A leucine on a helix, offering a hydrophobic patch among polar and charged neighbours, marks this site on the [ribosomal protein bS18]-alanine N-acetyltransferase of a Nitrosomonadales bacterium. The binder is a 115-residue nanobody. All structures and binding outcomes here are computational estimates, and none has been measured.

Target sequence: MGDIEKIASIEANCHISPWTKKNFLDSMSSENTFQVLKNDELIIGYYVASFAADECELLNITIKRDSQGKGFGKIALDHLINYCLKRETLNLFLEVRSSNKNAILLYENKGFNEVGIRPNYYKTSNGKEDAILMALSL

Starting nanobody: QVQLVESGGGLVQAGGSLRLSCAASGFTDEILLMAWYRQAPGKEREWVAAIRTKSGSTKYADSVKGRFTISRDNAKNTVYLQMNSLKPEDTAVYYCYVHSGGGYWGQGTQVTVSA

Predicted complex (target, then binder):
């Protein structure tokens, strides 16, 4: 909770269309789950997921740039999947930029399958790109 | 060391049956989910069926409902997939998946269904 300033800074550095502080605060005050990943007391990443009935949606998962490539995304995702399994969640959904090949590979390796596309959903520096919708059956 | 050992694949004529098994060993975390996936040549790997280890709840892809049954031997940490009324479109490599703190994949077993 008191780490919102650090989280907002990481978010701005990692994303083309970053969440605002208000978006993070709103997610904390709801029935969402908001988990912070720390290494030696330093924030290295976080995720936000929402739950409705038997469904979960991963809304944001972020690893600090200088901590990427070290398996922390896998750890954060595994933590969410474990949490979903303990809650009896039936499906976990997410949306990902079509250009984000590393995240797509991670999700595929965790058993997610593509279930749809939202054309021209995300902004890029010179236009728009598709969102790939992925689902994990639990 | 974690091991997933799949068996039971083979060649069968359409309408036939096969039973796959996957023996899980070496896990230190609680196994929460065991599942089967399959991948046909040139296609994306797809989920087939899953079983929750605590409740015993099962779930199936629409394409296999009524034909496939997932089950588990509690004493041996072994998951089975009974595949009945097999069709040529069921031809694929079948992979065991276990979620236990993290996700683990078996090496796959080939199922080939001839017309």
């Amino acid at each position: 909770m008191g780490d919102i300033e650090k989280i907002a800074s990481i978010e701005a550095n990692c994303h083309i269309s970053p969440w605002t502080k208000k978006n993070f605060l709103d997610s904390m005050s709801s029935e969402n789950t908001f988990q912070v990943l720390k290494n030696d007391e330093l924030i290295i990443g976080y995720y936000v997921a929402s739950f409705a009935a038997d469904e979960c949606e991963l809304l944001n998962i972020t690893i600090k740039r200088d901590s990427q490539g070290k398996g922390f995304g896998k750890i954060a995702l595994d933590h969410l999947i474990n949490y979903c399994l303990k809650r009896e969640t039936l499906n976990l959904f997410l949306e990902v930029r079509s250009s984000n090949k590393n995240a797509i590979l991670l999700y595929e390796n965790k058993g997610f399958n593509e279930v749809g596309i939202r054309p021209n959903y995300y902004k890029t520096s010179n236009g728009k790109e598709d969102a790939i919708l992925m689902a994990l059956s639990l | 060391q974690v091991q997933l050992v799949e068996s039971g694949g083979g060649l069968v004529q359409a309408g036939g049956s096969l039973r796959l098994s996957c023996a899980a060993s070496g896990f230190t975390d609680e196994i929460l989910l065991m599942a089967w996936y399959r991948q046909a040549p040139g296609k994306e790997r797809e989920w087939v069926a899953a079983i929750r280890t605590k409740s015993g709840s099962t779930k199936y892809a629409d394409s296999v409902k009524g034909r496939f049954t997932i089950s588990r031997d509690n004493a041996k940490n072994t998951v089975y997939l009974q595949m009945n009324s097999l069709k040529p479109e069921d031809t694929a490599v079948y992979y065991c998946y276990v979620h236990s703190g993290g996700g683990y994949w078996g090496q796959g077993t080939q199922v080939t269904v001839s017309a």

Numbering is sequential along each chain, with no antibody scheme applied. The leucine is target Leu85, and in the starting model the binder surrounds it with Leu32 and Leu33 of CDR1, Arg52 of CDR2 and His99 of CDR3. Binder framework residues Tyr37, Arg45, Trp47 and Trp105 hydrogen-bond to the target backbone between Glu108 and Asn113. Every substitution is in the binder, and each mutant is built from and compared with the parent sequence, the best design so far.

Q: What do p.Arg52Thr, p.Gly101Ala and p.Gly102Asn do together? Arg52 lies against target Leu85 and hydrogen-bonds to the backbone of Leu85 and Thr89. In CDR3, the Gly101 backbone bonds to target Asn82, while Gly102 grazes target Asp78 and Lys110.

A: Predicted affinity is far lower, and the parent sequence stays. The mutant cannot be placed reliably. Threonine is probably too short to replace arginine's bonds, though losing the glycines may also matter.

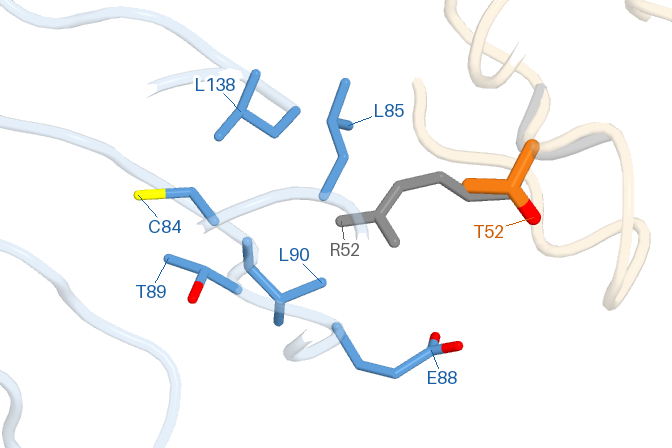
Close-up of p.Arg52Thr overlaid on the parent pose, with the old side chain gray, the new one orange and target residues, including Leu85 and Thr89, blue. These views use one predicted model apiece and draw its polar contacts as dashes; the text goes by what most predictions agree on, which may be fewer bonds.

Q: How does a mutant with p.Leu33Pro, p.Arg52Lys and p.Ser55Asn fare? Leu33 and Arg52 both touch target Leu85, whereas Ser55 in CDR2 has no consistent partner.

A: It is far inferior by the score and is dropped. No dependable binding geometry emerges. Proline may distort CDR1, and lysine keeps arginine's charge without its forked hydrogen-bonding tip.

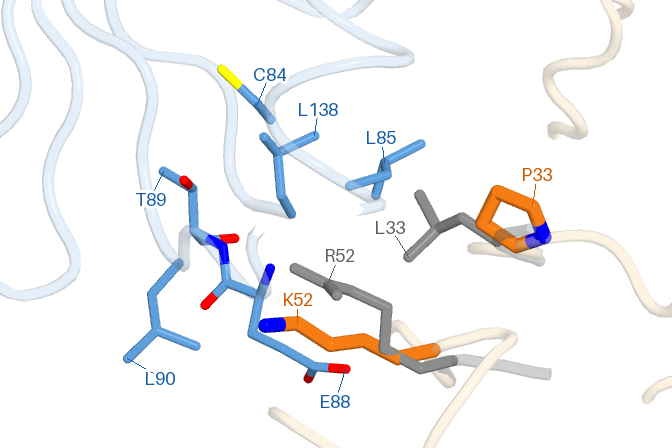
The p.Arg52Lys and p.Leu33Pro substitutions on the parent pose, near target Leu85, Thr89 and Leu138.

Q: What follows from p.His99Gln and p.Gly101Glu in CDR3? His99 rests on target Ile81 and Leu85, and both it and the Gly101 backbone hydrogen-bond to target Asn82.

A: The predicted effect is positive, and this becomes the parent sequence. Gln99 keeps histidine's contacts and adds a bond to target Asp78, while Glu101 only skims the helix. Target Asn82 now bonds to the binder's Ser100 backbone and touches its Leu32, and binder Tyr97 bonds to target Lys110. Glutamine's flexible amide may suit this polar patch, but neither substitution is tested alone.

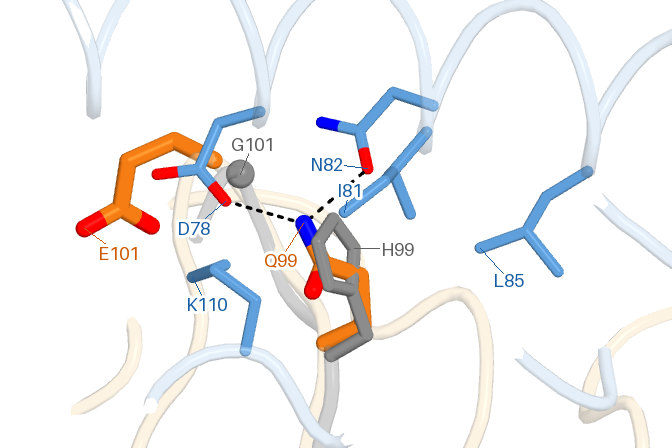
The p.His99Gln and p.Gly101Glu substitutions beside target Asp78, Ile81, Asn82 and Leu85.

Q: What about p.Gln99Arg, p.Glu101Phe and p.Gly102Ser? Gln99 bonds to target Asp78 and Asn82, while the other two make only glancing contact.

A: The combination is expected to hurt greatly and is not kept. With no trustworthy model of the complex, crowding by the bulky arginine and phenylalanine is only a guess.

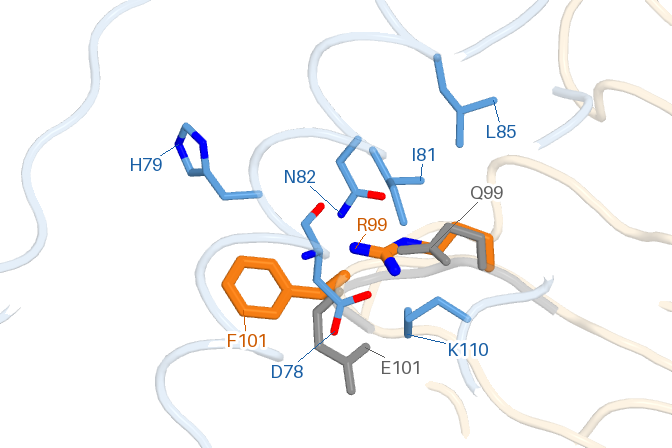
The p.Gln99Arg and p.Glu101Phe substitutions on the parent pose, facing target Asp78, Asn82 and Leu85.

Q: What does p.Gly103Ser do alone? This CDR3 glycine brushes target Asp78 and Lys110.

A: Predicted affinity is higher, so the serine is carried forward. It settles against target Lys110, and binder Tyr97 shifts its hydrogen bond to that lysine's backbone. A small side chain plausibly fills a gap and steadies the loop.

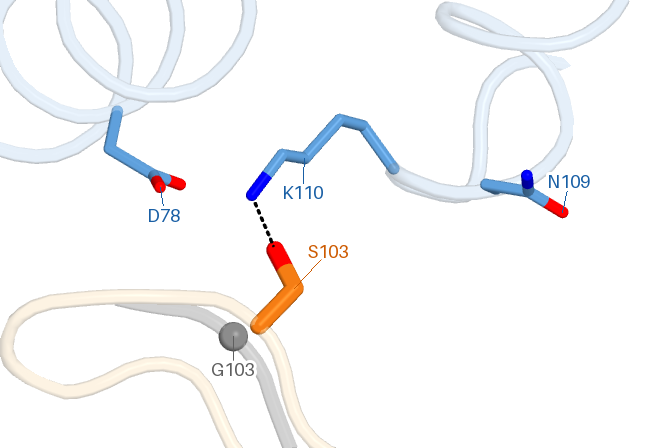
The p.Gly103Ser substitution with target Asp78, Asn109 and Lys110.

Q: And p.Ser100Val? This CDR3 serine bonds to target Asn82 through its own backbone.

A: The predicted effect is strongly negative, and serine stays. The mutant has no reliable placement, and the contacts do not explain why, since valine has the same backbone groups. Its branched side chain might alter the loop's shape.

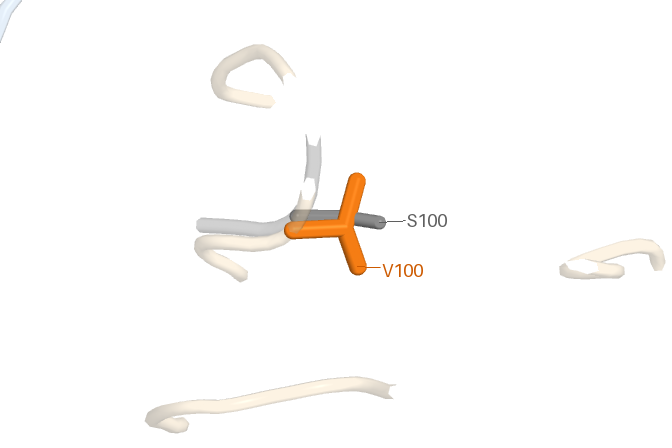
The p.Ser100Val substitution, with no target residue near enough to draw.

Q: How do p.Glu101Leu, p.Gly102Ser and p.Ser103Gly combine? Glu101 and Gly102 lightly touch target Asp78, and Ser103 leans on target Lys110.

A: By the score, the mutant is far inferior, leaving the parent sequence unchanged. The Leu101 backbone bonds to target Asn82, but Ser102 and Gly103 merely graze the surface, and Tyr97 loses its bond to target Lys110. A looser hold on that lysine probably contributes.

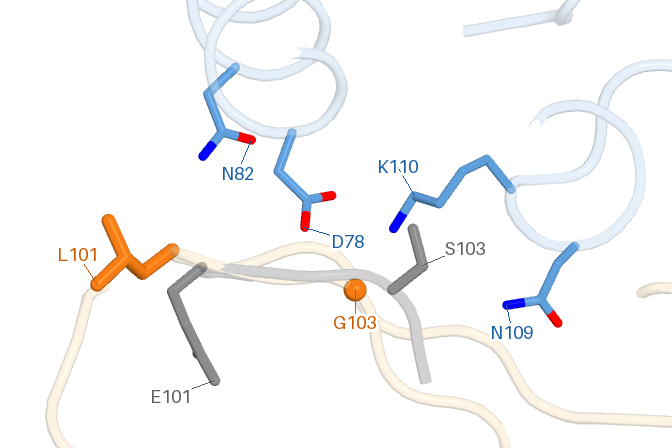
The p.Ser103Gly and p.Glu101Leu substitutions near target Asp78, Asn82 and Lys110.

Q: What is the effect of p.Leu33Val? In the parent sequence, this CDR1 leucine nestles against target Leu85 and Leu138.

A: Predicted affinity is much lower, so leucine remains. No convincing complex is modelled. Valine is also hydrophobic, which suggests that this patch needs leucine's reach or shape.

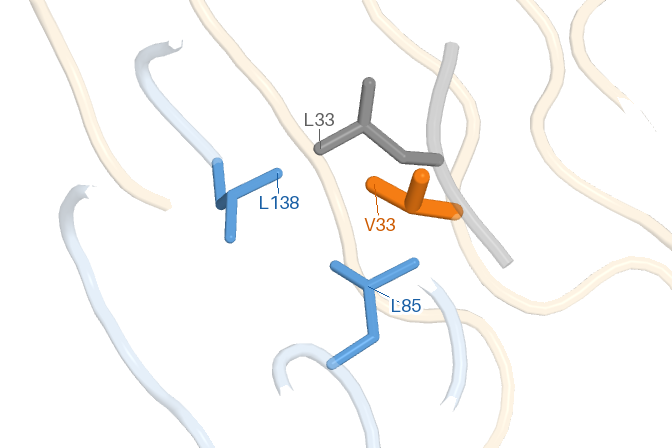
The p.Leu33Val substitution with target Leu85 and Leu138.

Q: What happens with p.Lys59Leu in the framework? Lys59 hydrogen-bonds to target Asn91 and the backbone of target Leu90.

A: This is expected to hurt badly and is discarded. The binding arrangement becomes uncertain, probably because a leucine side chain cannot donate hydrogen bonds.

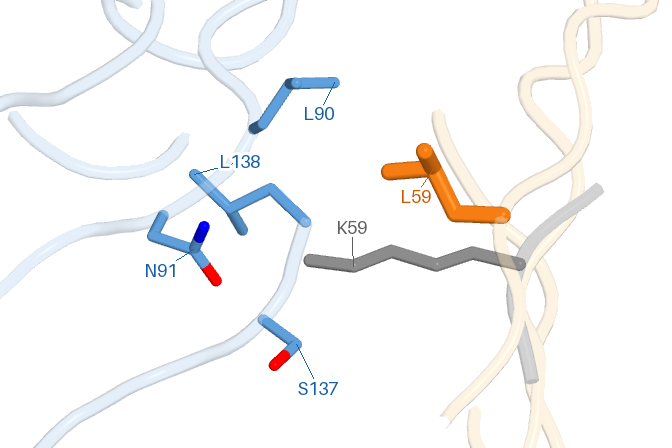
The p.Lys59Leu substitution near target Leu90, Asn91, Ser137 and Leu138.

Q: How does p.Tyr97Gln compare? This CDR3 tyrosine lies along target Lys110 and bonds to its backbone.

A: The predicted effect is roughly neutral, and the parent sequence keeps tyrosine. Gln97 makes no lasting target contact, so tyrosine's interactions appear to contribute less than the model's geometry suggests.

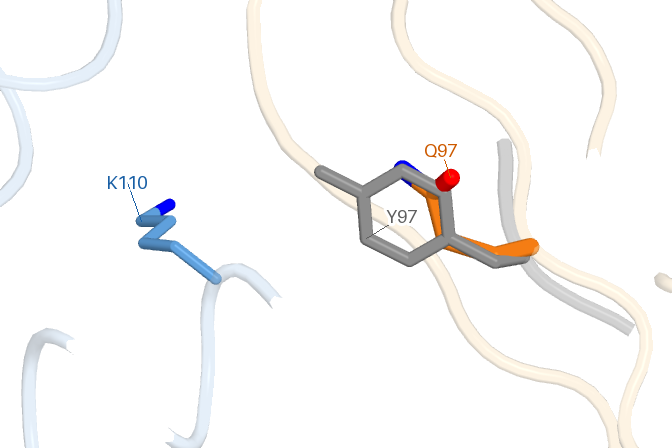
The p.Tyr97Gln substitution beside target Lys110.

Q: What comes of p.Leu33Ile, p.Glu101Pro and p.Gly102Ser? Leu33 meets target Leu85 and Leu138, while the two CDR3 residues sit at the fringe near target Asp78.

A: The mutant is far inferior by the score and is set aside. Its position on the target is unresolved. Isoleucine branches near the backbone as valine does and may fit poorly, or proline may bend CDR3.

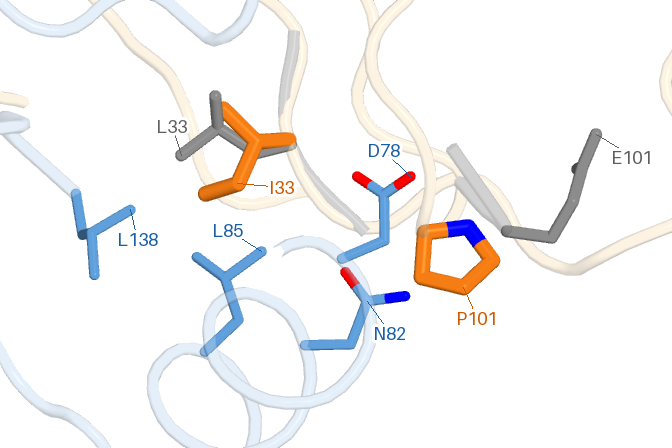
The p.Leu33Ile and p.Glu101Pro substitutions on the parent pose, with target Asp78, Asn82, Leu85 and Leu138.

Q: What about p.Leu32Phe, p.Leu33Asp and p.Gly102Lys? Leu32 covers target Asn82, Leu85 and Lys86, Leu33 touches the target's leucine pair, and Gly102 skims target Asp78 and Lys110.

A: A large negative effect is predicted, and none is retained. No credible pose results. Burying aspartate against leucines would probably be costly, although the two larger side chains could also interfere.

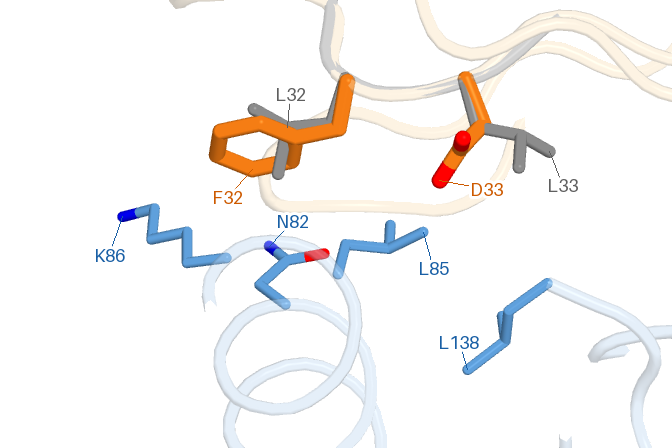
The p.Leu32Phe and p.Leu33Asp substitutions on the parent pose, with target Asn82, Leu85, Lys86 and Leu138.

Q: How do p.Arg52Asn, p.Glu101Phe and p.Ser103Gly fare? Arg52 bonds to the target backbone and rests on target Leu85 and Glu88. Glu101 has little contact, and Ser103 touches target Lys110.

A: Predicted affinity is far lower, so the parent sequence stands. The complex cannot be modelled with confidence. Asparagine probably lacks arginine's reach, and the mutant also undoes the earlier gain at position 103.

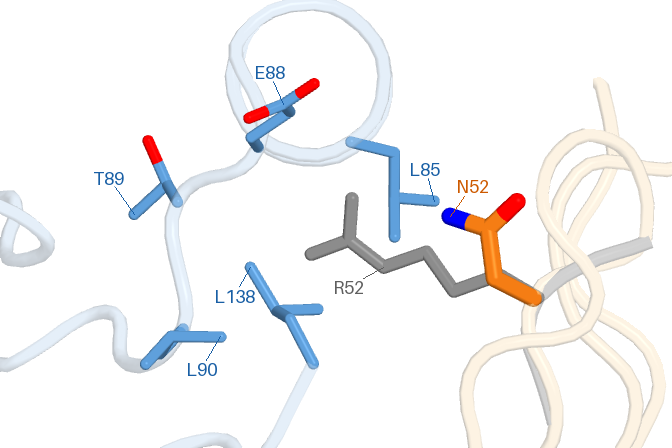
The p.Arg52Asn substitution on the parent pose, near target Leu85, Glu88 and Thr89.

Q: What does pairing p.Gln99Arg with p.Ser103Gly do? Gln99 bonds to target Asp78 and Asn82 while covering Ile81 and Leu85, and Ser103 meets target Lys110.

A: The pair is expected to hurt severely and is rejected. Arg99 forms a salt bridge with target Asp78 but also approaches positively charged target Lys110. Gly103 scarcely reaches the target, and binder Leu32, Arg45 and Arg52 each lose some contact. Repulsion and these losses may outweigh the salt bridge.

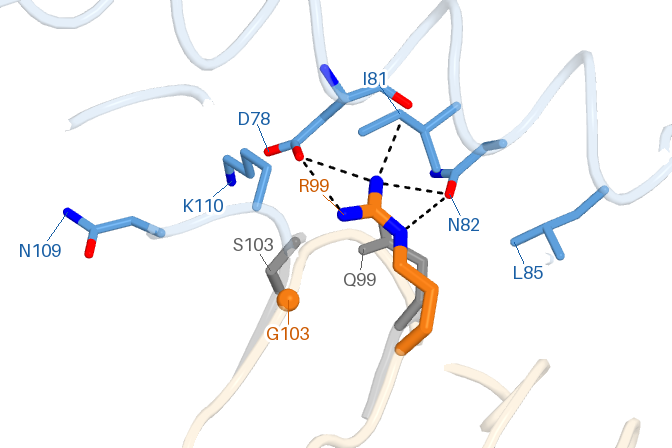
The p.Gln99Arg and p.Ser103Gly substitutions among target Asp78, Asn82, Leu85 and Lys110.

Q: What results from p.Gln99Val, p.Glu101Gly and p.Gly102Ser? Gln99 makes polar and hydrophobic contacts along the target helix from Asp78 to Leu85, while Glu101 and Gly102 hardly engage.

A: This mutant is superior by the score and becomes the parent sequence. Val99 keeps the packing against target Ile81 and Leu85, Gly101 takes over Ser100's backbone bond to target Asn82, and Ser102 hydrogen-bonds to target Lys74, Asp78 and Lys110. Binder Arg45 also gains a bond to the target's Glu108 backbone, and Tyr97 touches target Gly111. Since Ser102 also occurs in rejected mutants, its value probably depends on the accompanying residues.

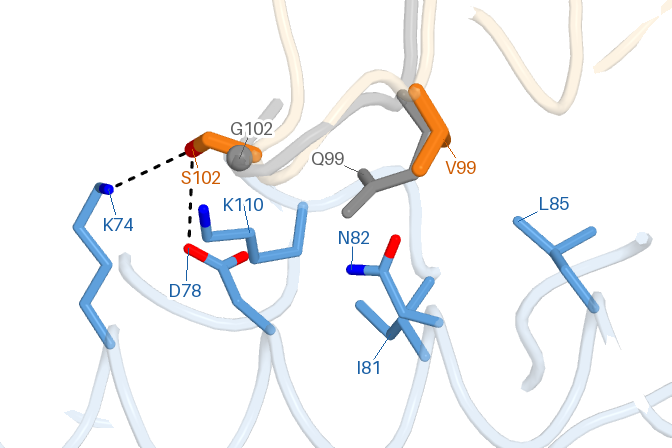
The p.Gln99Val and p.Gly102Ser substitutions with target Lys74, Asp78, Ile81, Leu85 and Lys110.

Q: And p.Val99Leu, p.Gly101Asp and p.Ser103Gly? Val99 sits on target Ile81 and Leu85, Gly101 bonds to target Asn82, and Ser103 touches target Lys110.

A: The predicted effect is sharply negative, and the parent sequence holds. No clear binding mode appears. Aspartate might be repelled by target Asp78, leucine might crowd the helix, and the Ser103 side chain is missing.

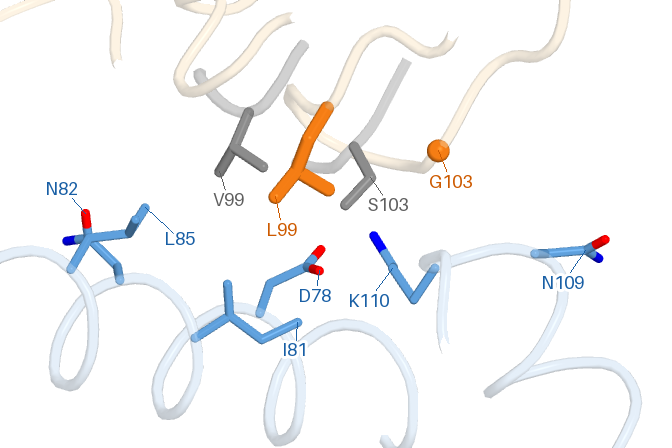
The p.Val99Leu and p.Ser103Gly substitutions on the parent pose, near target Ile81, Leu85 and Lys110.

Q: What do p.Leu33Phe and p.Tyr97Val do? Leu33 contacts target Leu85 and Leu138, while Tyr97 lies over target Lys110 and Gly111 and bonds to the lysine's backbone.

A: Predicted affinity is much lower, and neither is adopted. The mutant's placement is uncertain. Because position 97 tolerates glutamine in an earlier parent sequence, the bulky ring at 33 is the likelier cause.

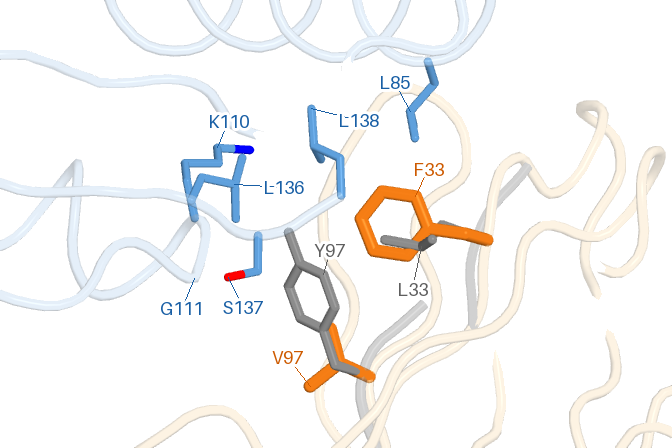
The p.Leu33Phe and p.Tyr97Val substitutions on the parent pose, with target Leu85, Lys110, Gly111 and Leu138.

The best design overall: QVQLVESGGGLVQAGGSLRLSCAASGFTDEILLMAWYRQAPGKEREWVAAIRTKSGSTKYADSVKGRFTISRDNAKNTVYLQMNSLKPEDTAVYYCYVVSGSSYWGQGTQVTVSA

It differs from the start by p.His99Val, p.Gly102Ser and p.Gly103Ser. It is far superior to the start by the score, and its interface is predicted with moderate confidence.

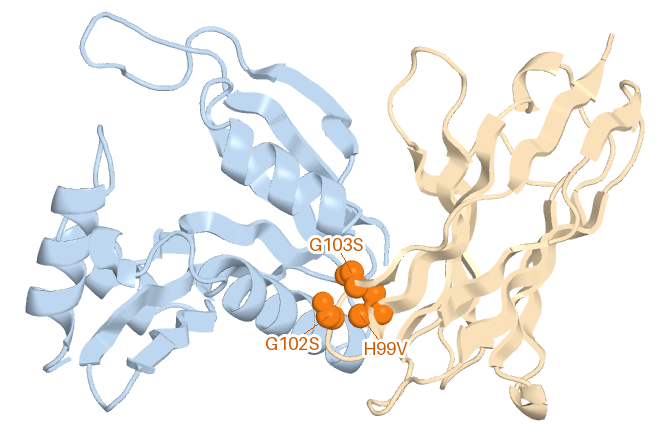
The whole final complex, with the target pale blue, the binder pale orange and side chains that differ from the start as orange spheres.

Against this target, the predictions favor closely fitted aliphatic side chains around target Leu85: leucines at binder positions 32 and 33, and valine at 99 in the best loop. They also favor long hydrogen-bond donors, binder Arg52 and Lys59, reaching the end of that helix and the stretch beyond it. Binder Tyr37, Arg45, Trp47 and Trp105 hold the target backbone in the models, though no mutant tests them. In CDR3, the preferred run is small, with Ser100, Gly101, Ser102 and Ser103 bringing backbone and hydroxyl groups toward target Lys74, Asp78, Asn82 and Lys110. Position 97 appears more forgiving.

The clearest things to avoid, each predicted to hurt on its own, are valine at 33 or 100, leucine at 59 and glycine at 103. Evidence from combined substitutions also argues, less directly, against other replacements of Leu33, removing Arg52, and placing arginine at 99 near target Lys110.